The target is ClpS, the bacterial ATP-dependent Clp protease adapter protein: MSIKDLTIEKTKTRLKEPKKYKVVMYNDDFTPMDFVVYILVNIFRKKHDDATNIMMKVHKEGSAVVGTYSYDIAVTKVEKANFLAKEEGFPFKIKVQEA

The starting design is a minibinder of 86 residues: NEEEEYLQHEIDAIKWKIEMARRMIRQTRAYMRWLRRNPSAGNRAAFRQAARDLAELKQILRDNLRVLKEVRRELREAQRRAAAAQ

A model of the two together, with the target as the first chain:
Amino acid sequence: MSIKDLTIEKTKTRLKEPKKYKVVMYNDDFTPMDFVVYILVNIFRKKHDDATNIMMKVHKEGSAVVGTYSYDIAVTKVEKANFLAKEEGFPFKIKVQEA
Amino acid sequence: NEEEEYLQHEIDAIKWKIEMARRMIRQTRAYMRWLRRNPSAGNRAAFRQAARDLAELKQILRDNLRVLKEVRRELREAQRRAAAAQ
């Protein structure tokens, strides 16, 4: 994460950013379920039942959309998730794509 | 509602940027102390660059803190409007 990744838009235009980006989580066999649920609930504000359903879809289909957000929100949430996964040593895979 | 949801996610993102800025400031200060204890022409140049990075990080932190205050106020206003509409 570079210094530039932490900049913030200071003008009124920050409220007008469209939700054009989806966050996609990918299956892996090594990241613990408790960590995945934690990420979905605490970073992406999913209810626990929804987090469980997303996790099941990822397992069965290889990936699932976690949510759709503006660019800066999507990237920042993914950066936080990747940071926390790296701290634990998990191969957790989550990415931003245009919706 | 959609406005409240957007603002809440925005607050989350700003809070993480603040945390990361603080971590990077701590790391940069520690690095600058090491460079000062280990003087060389190369380390003096590295110290000057780190000082510029530190100044930039501090400005970023101030900006994020100010915007966080603004977005929190906007969320409270959105919540009041939603309550009044019920």
């Amino acid at each position: 994460m570079s210094i530039k990744d932490l900049t913030i838009e200071k003008t009124k235009t920050r409220l007008k950013e469209p939700k054009k980006y989806k966050v996609v989580m990918y299956n892996d066999d090594f990241t613990p379920m408790d960590f995945v649920v934690y990420i979905l609930v605490n970073i992406f504000r999913k209810k626990h039942d929804d987090a469980t359903n997303i996790m099941m879809k990822v397992h069965k289909e290889g990936s699932a959309v976690v949510g759709t957000y503006s660019y800066d929100i999507a990237v920042t949430k993914v950066e936080k998730a990747n940071f926390l996964a790296k701290e634990e040593g998990f191969p957790f895979k989550i990415k931003v794509q245009e919706a | 509602n959609e406005e409240e949801e957007y603002l809440q996610h925005e607050i989350d993102a700003i809070k993480w940027k603040i945390e990361m800025a603080r971590r990077m400031i701590r790391q940069t200060r520690a690095y600058m102390r090491w460079l000062r204890r280990n003087p060389s022409a190369g380390n003096r140049a590295a110290f000057r660059q780190a000082a510029r990075d530190l100044a930039e990080l501090k400005q970023i932190l101030r900006d994020n803190l100010r915007v966080l205050k603004e977005v929190r106020r906007e969320l409270r206003e959105a919540q009041r409007r939603a309550a009044a509409a019920q």

The site has two parts. One is the target's N-terminal stretch, where I3, L6 and I8 offer hydrophobic side chains and K10 and R14 carry positive charge. The other is a helical face running through D72, I73, T76, K77, K80 and F83, with R45 and Y69 alongside. The binder's first helix lies along that face and also reaches the N-terminal stretch, where its second helix joins it. All structures and outcomes here come from computer prediction and an assessment of the modelled interface, with nothing measured in the laboratory.

The first variant changes D to Y at position 12 of the binder, and it underperforms the starting design in silico. D12, on the first helix, forms salt bridges with the target's R45 and K77. Tyrosine is bulky and neutral, so it probably gives up a useful charge pairing. The model cannot place this variant on the target with confidence, which leaves that explanation an inference.

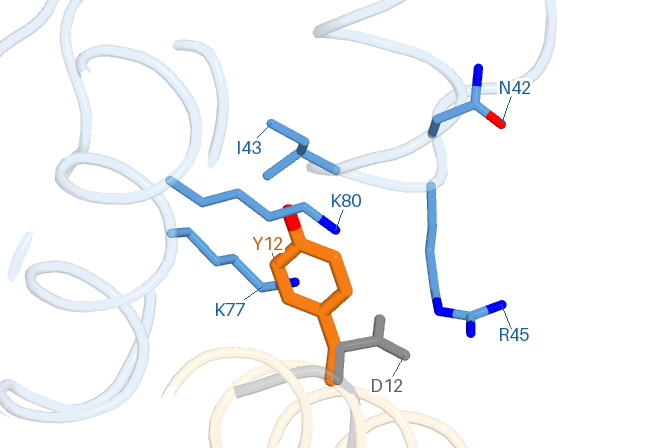
D to Y at position 12, overlaid on the earlier pose near the target's R45, K77 and K80, with the old side chain gray, the new one orange and target residues blue. Dashes in these pictures mark polar contacts in a single prediction; the text follows the consensus of the predictions, so the two can differ.

Next come Y to E at position 6, D to E at position 53 and D to E at position 63. By the model, this variant is far less likely to bind. In the starting design, Y6 rests against the target's I73, D53 against I3 and D63 against K10. One edit trades an aromatic ring for a charge, while the others lengthen acidic side chains. No reliable pose emerges, and the loss cannot be assigned to any one edit.

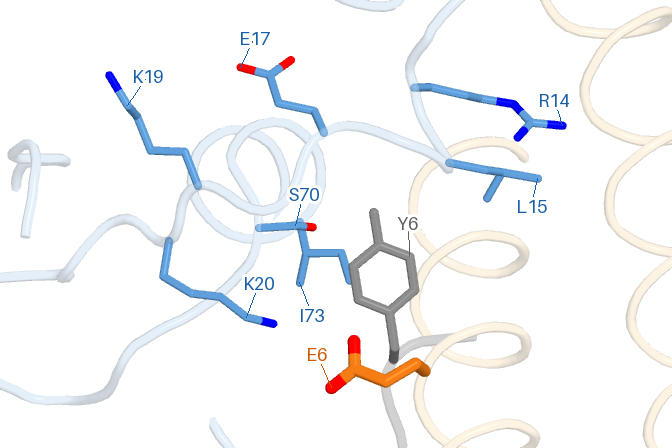
Y to E at position 6, with the target's R14, K19 and I73 among the residues drawn.

A variant with Y to L at position 6, E to N at position 56 and I to F at position 60 underperforms by a wide margin in silico. Besides replacing the ring beside the target's I73, it alters the second helix where E56 touches I3 and I60 sits against I3, L6 and T7. Phenylalanine may be too large for that space, but the placement is uncertain and the other edits could matter as much.

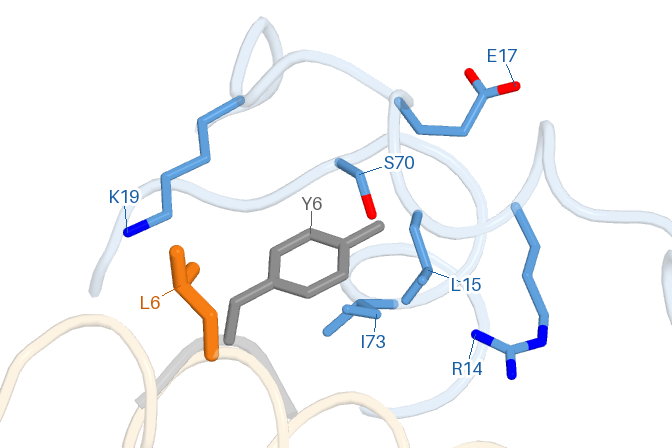
Y to L at position 6, laid onto the earlier pose near the target's L15, K19 and I73.

Combining Q to E at position 8, L to Q at position 57 and E to F at position 74 makes binding much less likely, by the model. The binder's Q8 originally lies against the target's R45, L57 against I3, and E74 pairs with R14. A glutamate near R45 looks reasonable on charge alone, but here it comes with a polar replacement for a hydrophobic contact and the removal of a salt bridge. The model finds no dependable arrangement for the complex.

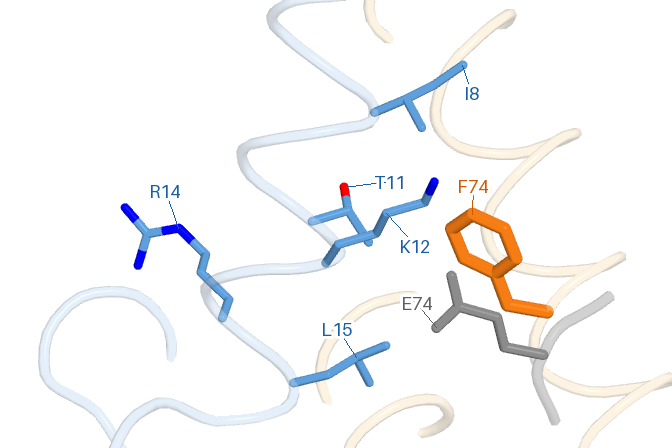
E to F at position 74, with the target's K12, R14 and L15.

With E to W at position 5, M to F at position 20 and E to D at position 56, the design does far worse in silico. E5 has no stable contact with the target, whereas M20 nestles among the target's M1, L6 and F83, and E56 touches I3. A rigid ring might fit that cluster less readily than flexible methionine. With several edits and no trustworthy pose, this is only a possibility.

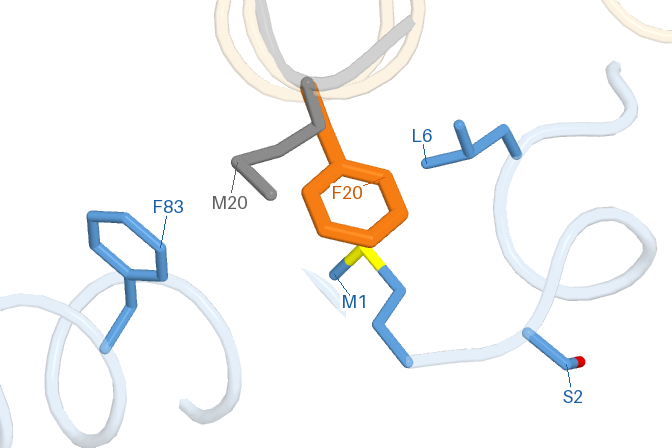
M to F at position 20, superposed on the earlier pose among the target's M1, L6 and F83.

The next variant carries E to V at position 10, D to W at position 12 and E to L at position 74, and the model rates it far less likely to bind. All the replaced residues form salt bridges: E10 and E74 with the target's R14, and D12 with R45 and K77. Hydrophobic side chains cannot pair with these charges. The pose is unresolved, but the result agrees with the earlier tyrosine at position 12.

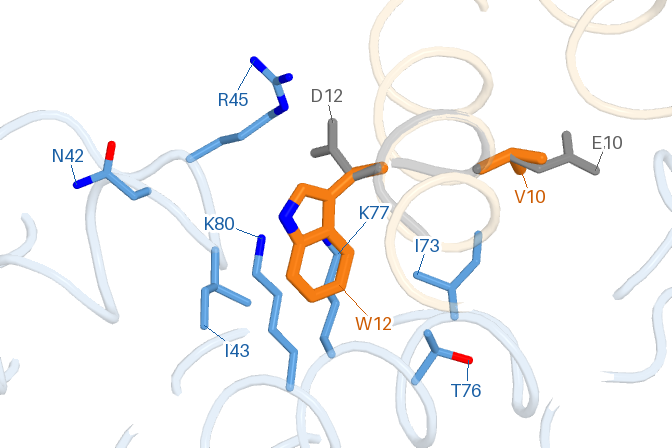
D to W at position 12 and E to V at position 10, laid onto the earlier pose near the target's R45, I73 and K77.

On its own, E to W at position 74 underperforms in silico. A large neutral ring replaces the carboxylate that pairs with the target's R14, and the binder no longer settles convincingly on the site. Either the lost charge or the added bulk could account for this.

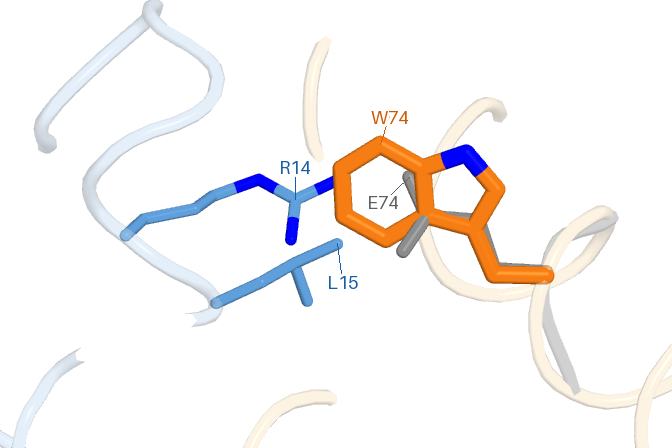
E to W at position 74, overlaid on the earlier pose beside the target's R14 and L15.

Made alone, L to Q at position 57 leaves the design much less likely to bind, by the model. L57 meets the target's I3, a nonpolar partner with nothing on its side chain to satisfy glutamine's amide. Although no firm pose is available, hydrophobic packing here appears important. This edit would also be enough to explain the earlier combination that contained it.

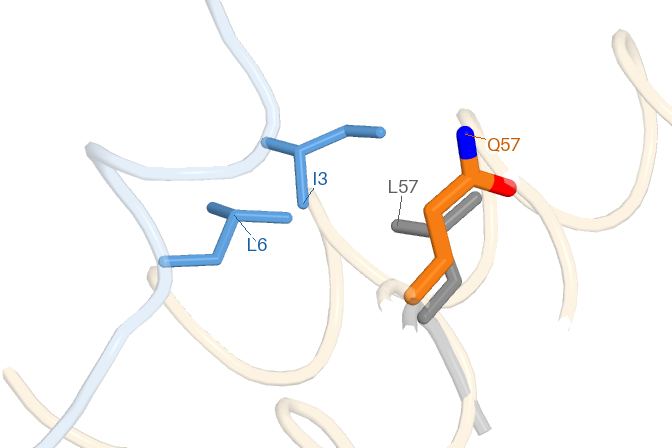
L to Q at position 57, laid onto the earlier pose beside the target's I3 and L6.

Y to R at position 6, D to F at position 53 and E to Q at position 74 together underperform heavily in silico. They replace contacts with the target's I73, I3 and R14, respectively. Adding a positive charge while removing negative ones may suit this lysine- and arginine-rich surface poorly, though the model offers no secure pose in which to check.

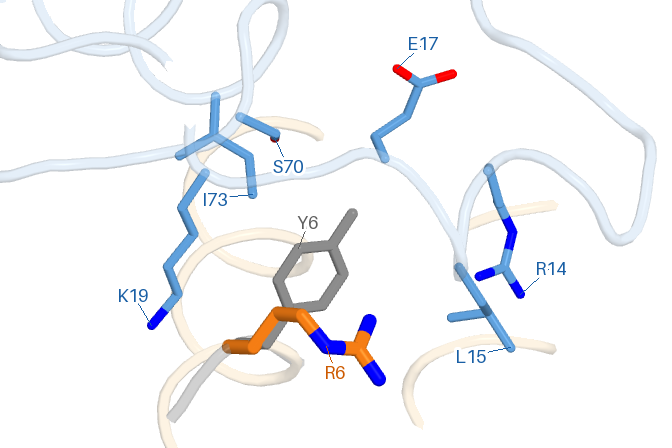
Y to R at position 6, superposed on the earlier pose near the target's R14, K19 and I73.

Another variant makes A to T at position 13, I to N at position 60 and N to I at position 64. It performs about the same as the starting design in silico and is not kept. T13 rests on the target's T76 just as alanine does. N60 only grazes I3, giving up isoleucine's contacts with L6 and T7. I64 stays against I8 but cannot make asparagine's hydrogen bond to the L6 backbone. Elsewhere, the binder's M24 gains the target's S2, and K17 loses L6. These edits may each be tolerated, or their effects may cancel.

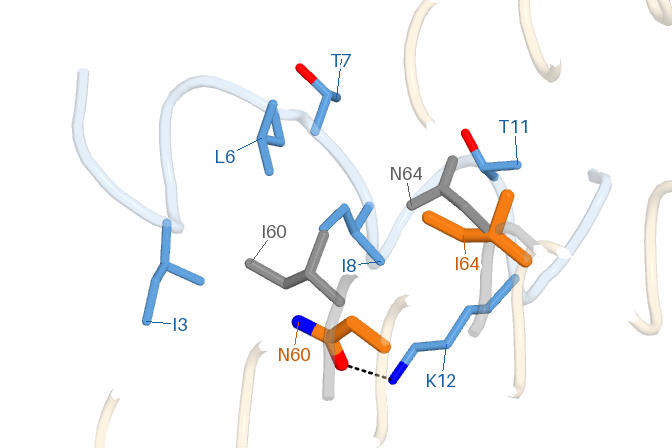
I to N at position 60 and N to I at position 64, with the target's I3, L6, T7 and I8.

Changing I to K at position 14 lowers the modelled likelihood of binding. The binder's I14 lies against the target's I8, so the edit puts a charge where two hydrophobic side chains meet. That mismatch is a plausible cause, although the variant's position on the target is uncertain.

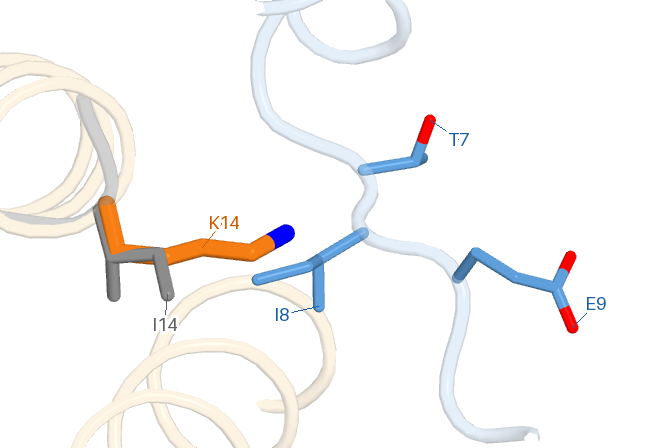
I to K at position 14, overlaid on the earlier pose near the target's T7, I8 and E9.

The single edit I to V at position 60 outperforms the starting design by a large margin in silico. Valine, one methylene smaller, keeps the contacts with the target's L6 and T7 and lets go of I3. The contacts alone do not explain the gain. Perhaps a smaller side chain lets the helix sit more comfortably while staying hydrophobic, which asparagine does not. This becomes the best design so far, and V60 is carried forward.

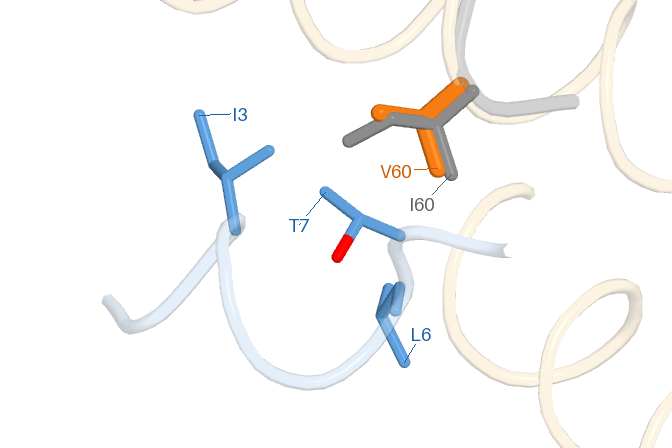
I to V at position 60, beside the target's I3, L6 and T7.

On that background come Y to E at position 6, E to F at position 19 and N to L at position 64. The result is more likely to bind, by the model. In the V60 design, Y6 touches the target's K16 and I73 and hydrogen-bonds to the E17 backbone, whereas E6 forms a salt bridge with K19. Position 19 of the binder goes from having no lasting contact to laying a ring against the target's F83. L64 keeps the contact with I8 and gives up the hydrogen bond to the L6 backbone. The binder's K17 and V60 also lose their links to T7.

The new charge pair and hydrophobic packing plausibly outweigh these losses, but no edit can be credited alone. E6 also appears in an earlier, much poorer variant, so its companions or its background evidently matter. All three edits are kept in the best design so far.

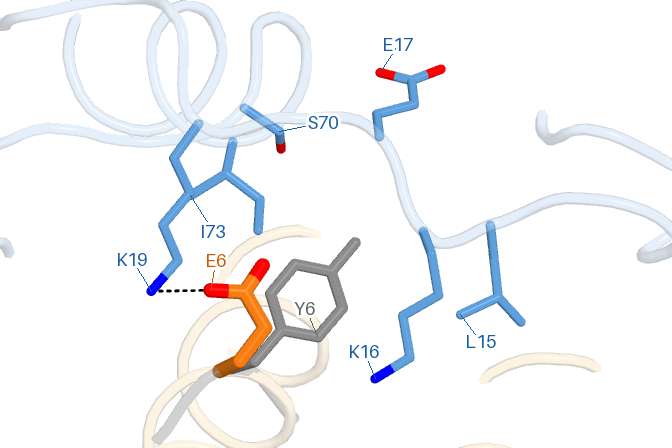
Y to E at position 6, with the target's K16, E17, K19 and I73.

Adding Q to R at position 59, D to Q at position 63 and V to F at position 67 gives a variant that underperforms the best design so far in silico. Position 59 makes no consistent target contact either way. D63, which by now forms a salt bridge with the target's K10, becomes a glutamine lying against I8. V67 only brushes I8, while F67 spreads across I8, T11 and K12. The binder's E10 picks up L15, but L64 loses I8 and M20 loses F83. The new contacts seem to come at the expense of established ones.

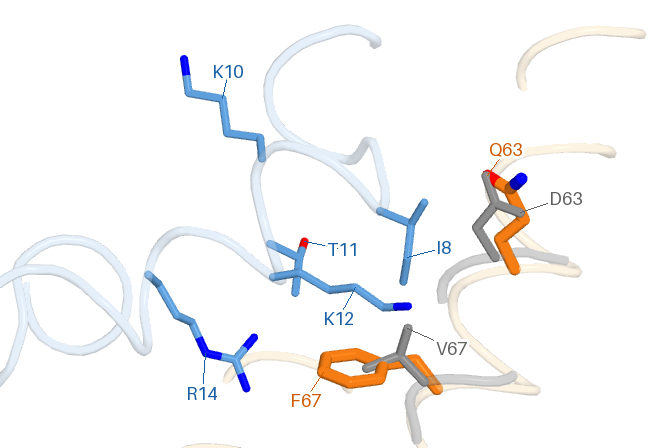
V to F at position 67 and D to Q at position 63, with the target's I8, K10, T11 and K12.

A variant with H to D at position 9, Q to E at position 49 and V to F at position 67 is far less likely to bind than the best design so far, by the model. H9 sits among the target's R45, Y69, I73 and K77 and hydrogen-bonds to K77. D9 keeps I73 and forms salt bridges with R45 and K77, but loses Y69. The binder's D12 loses its own bridge to K77, suggesting that the aspartates compete.

Position 49 has no regular partner before or after, and F67 covers the target's I8, T11, K12 and L15. The binder's E10 and I14 gain L15 and W16 gains E79, yet L64 again loses I8 and M20 loses F83.

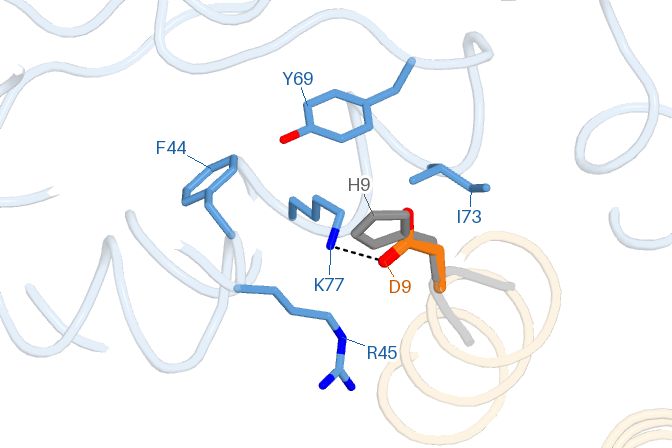
H to D at position 9, among the target's R45, Y69, I73 and K77.

Combining H to D at position 9, I to L at position 14 and V to F at position 67 strongly underperforms the best design so far in silico. D9 holds the target's I73 and pairs with K77, but lacks histidine's contacts with R45 and Y69. L14 touches L15 where isoleucine touches I8, and F67 lies across I8, T11 and K12. New contacts link the binder's E10, K17 and D63 to the target's K16, T11 and I8, respectively, while D12 again loses K77.

Every F67 variant loses L64 on I8 and M20 on F83, which hints that the ring disturbs the fit. Both that also carry D9 fall especially far, though neither edit is tested alone.

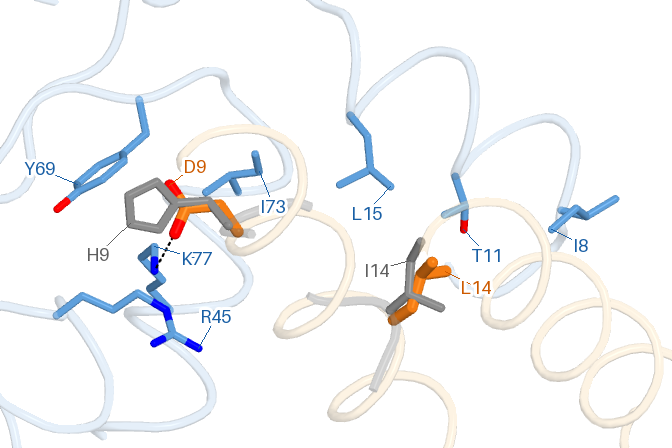
H to D at position 9 and I to L at position 14, with the target's I8, L15, R45, Y69 and K77.

The best design overall carries Y to E at position 6, E to F at position 19, I to V at position 60 and N to L at position 64. It far outperforms the start in silico, and its interface is predicted with confidence.

Its sequence is: NEEEEELQHEIDAIKWKIFMARRMIRQTRAYMRWLRRNPSAGNRAAFRQAARDLAELKQVLRDLLRVLKEVRRELREAQRRAAAAQ

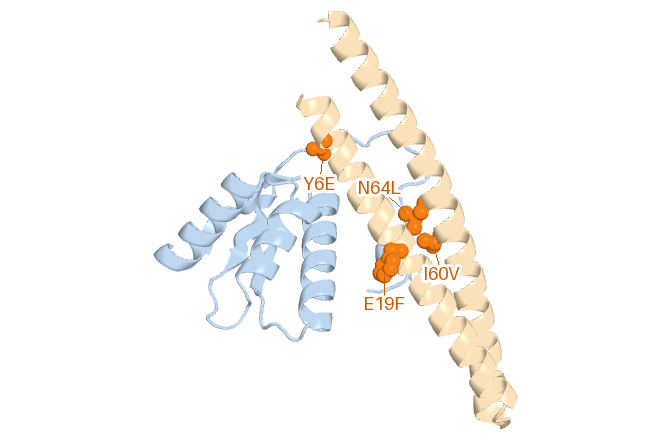
The final complex, with the target pale blue, the binder pale orange and the side chains that differ from the start as orange spheres.

Against this target, the predictions favor modestly sized hydrophobic side chains along the N-terminal stretch. The binder's L57 covers I3, V60 meets L6, and I14 and L64 lie against I8. Single edits give the clearest guidance here: prefer valine to isoleucine at position 60, and avoid glutamine at 57 and lysine at 14.

On the helical face, the favored design places H9 among the target's R45, Y69, I73 and K77, and gathers W16, F19, M20 and R23 around F83. Its charges complement the target's, with D12 facing R45 and K77, E6 facing K19, D63 facing K10, and K17 facing D72. The predictions discourage large aromatics in place of the acids at positions 12 and 74 and, less certainly, aspartate at 9 and phenylalanine at 67. They favor new contacts that leave the packing on the target's I8 and F83 and the salt bridges of the binder's D12 intact.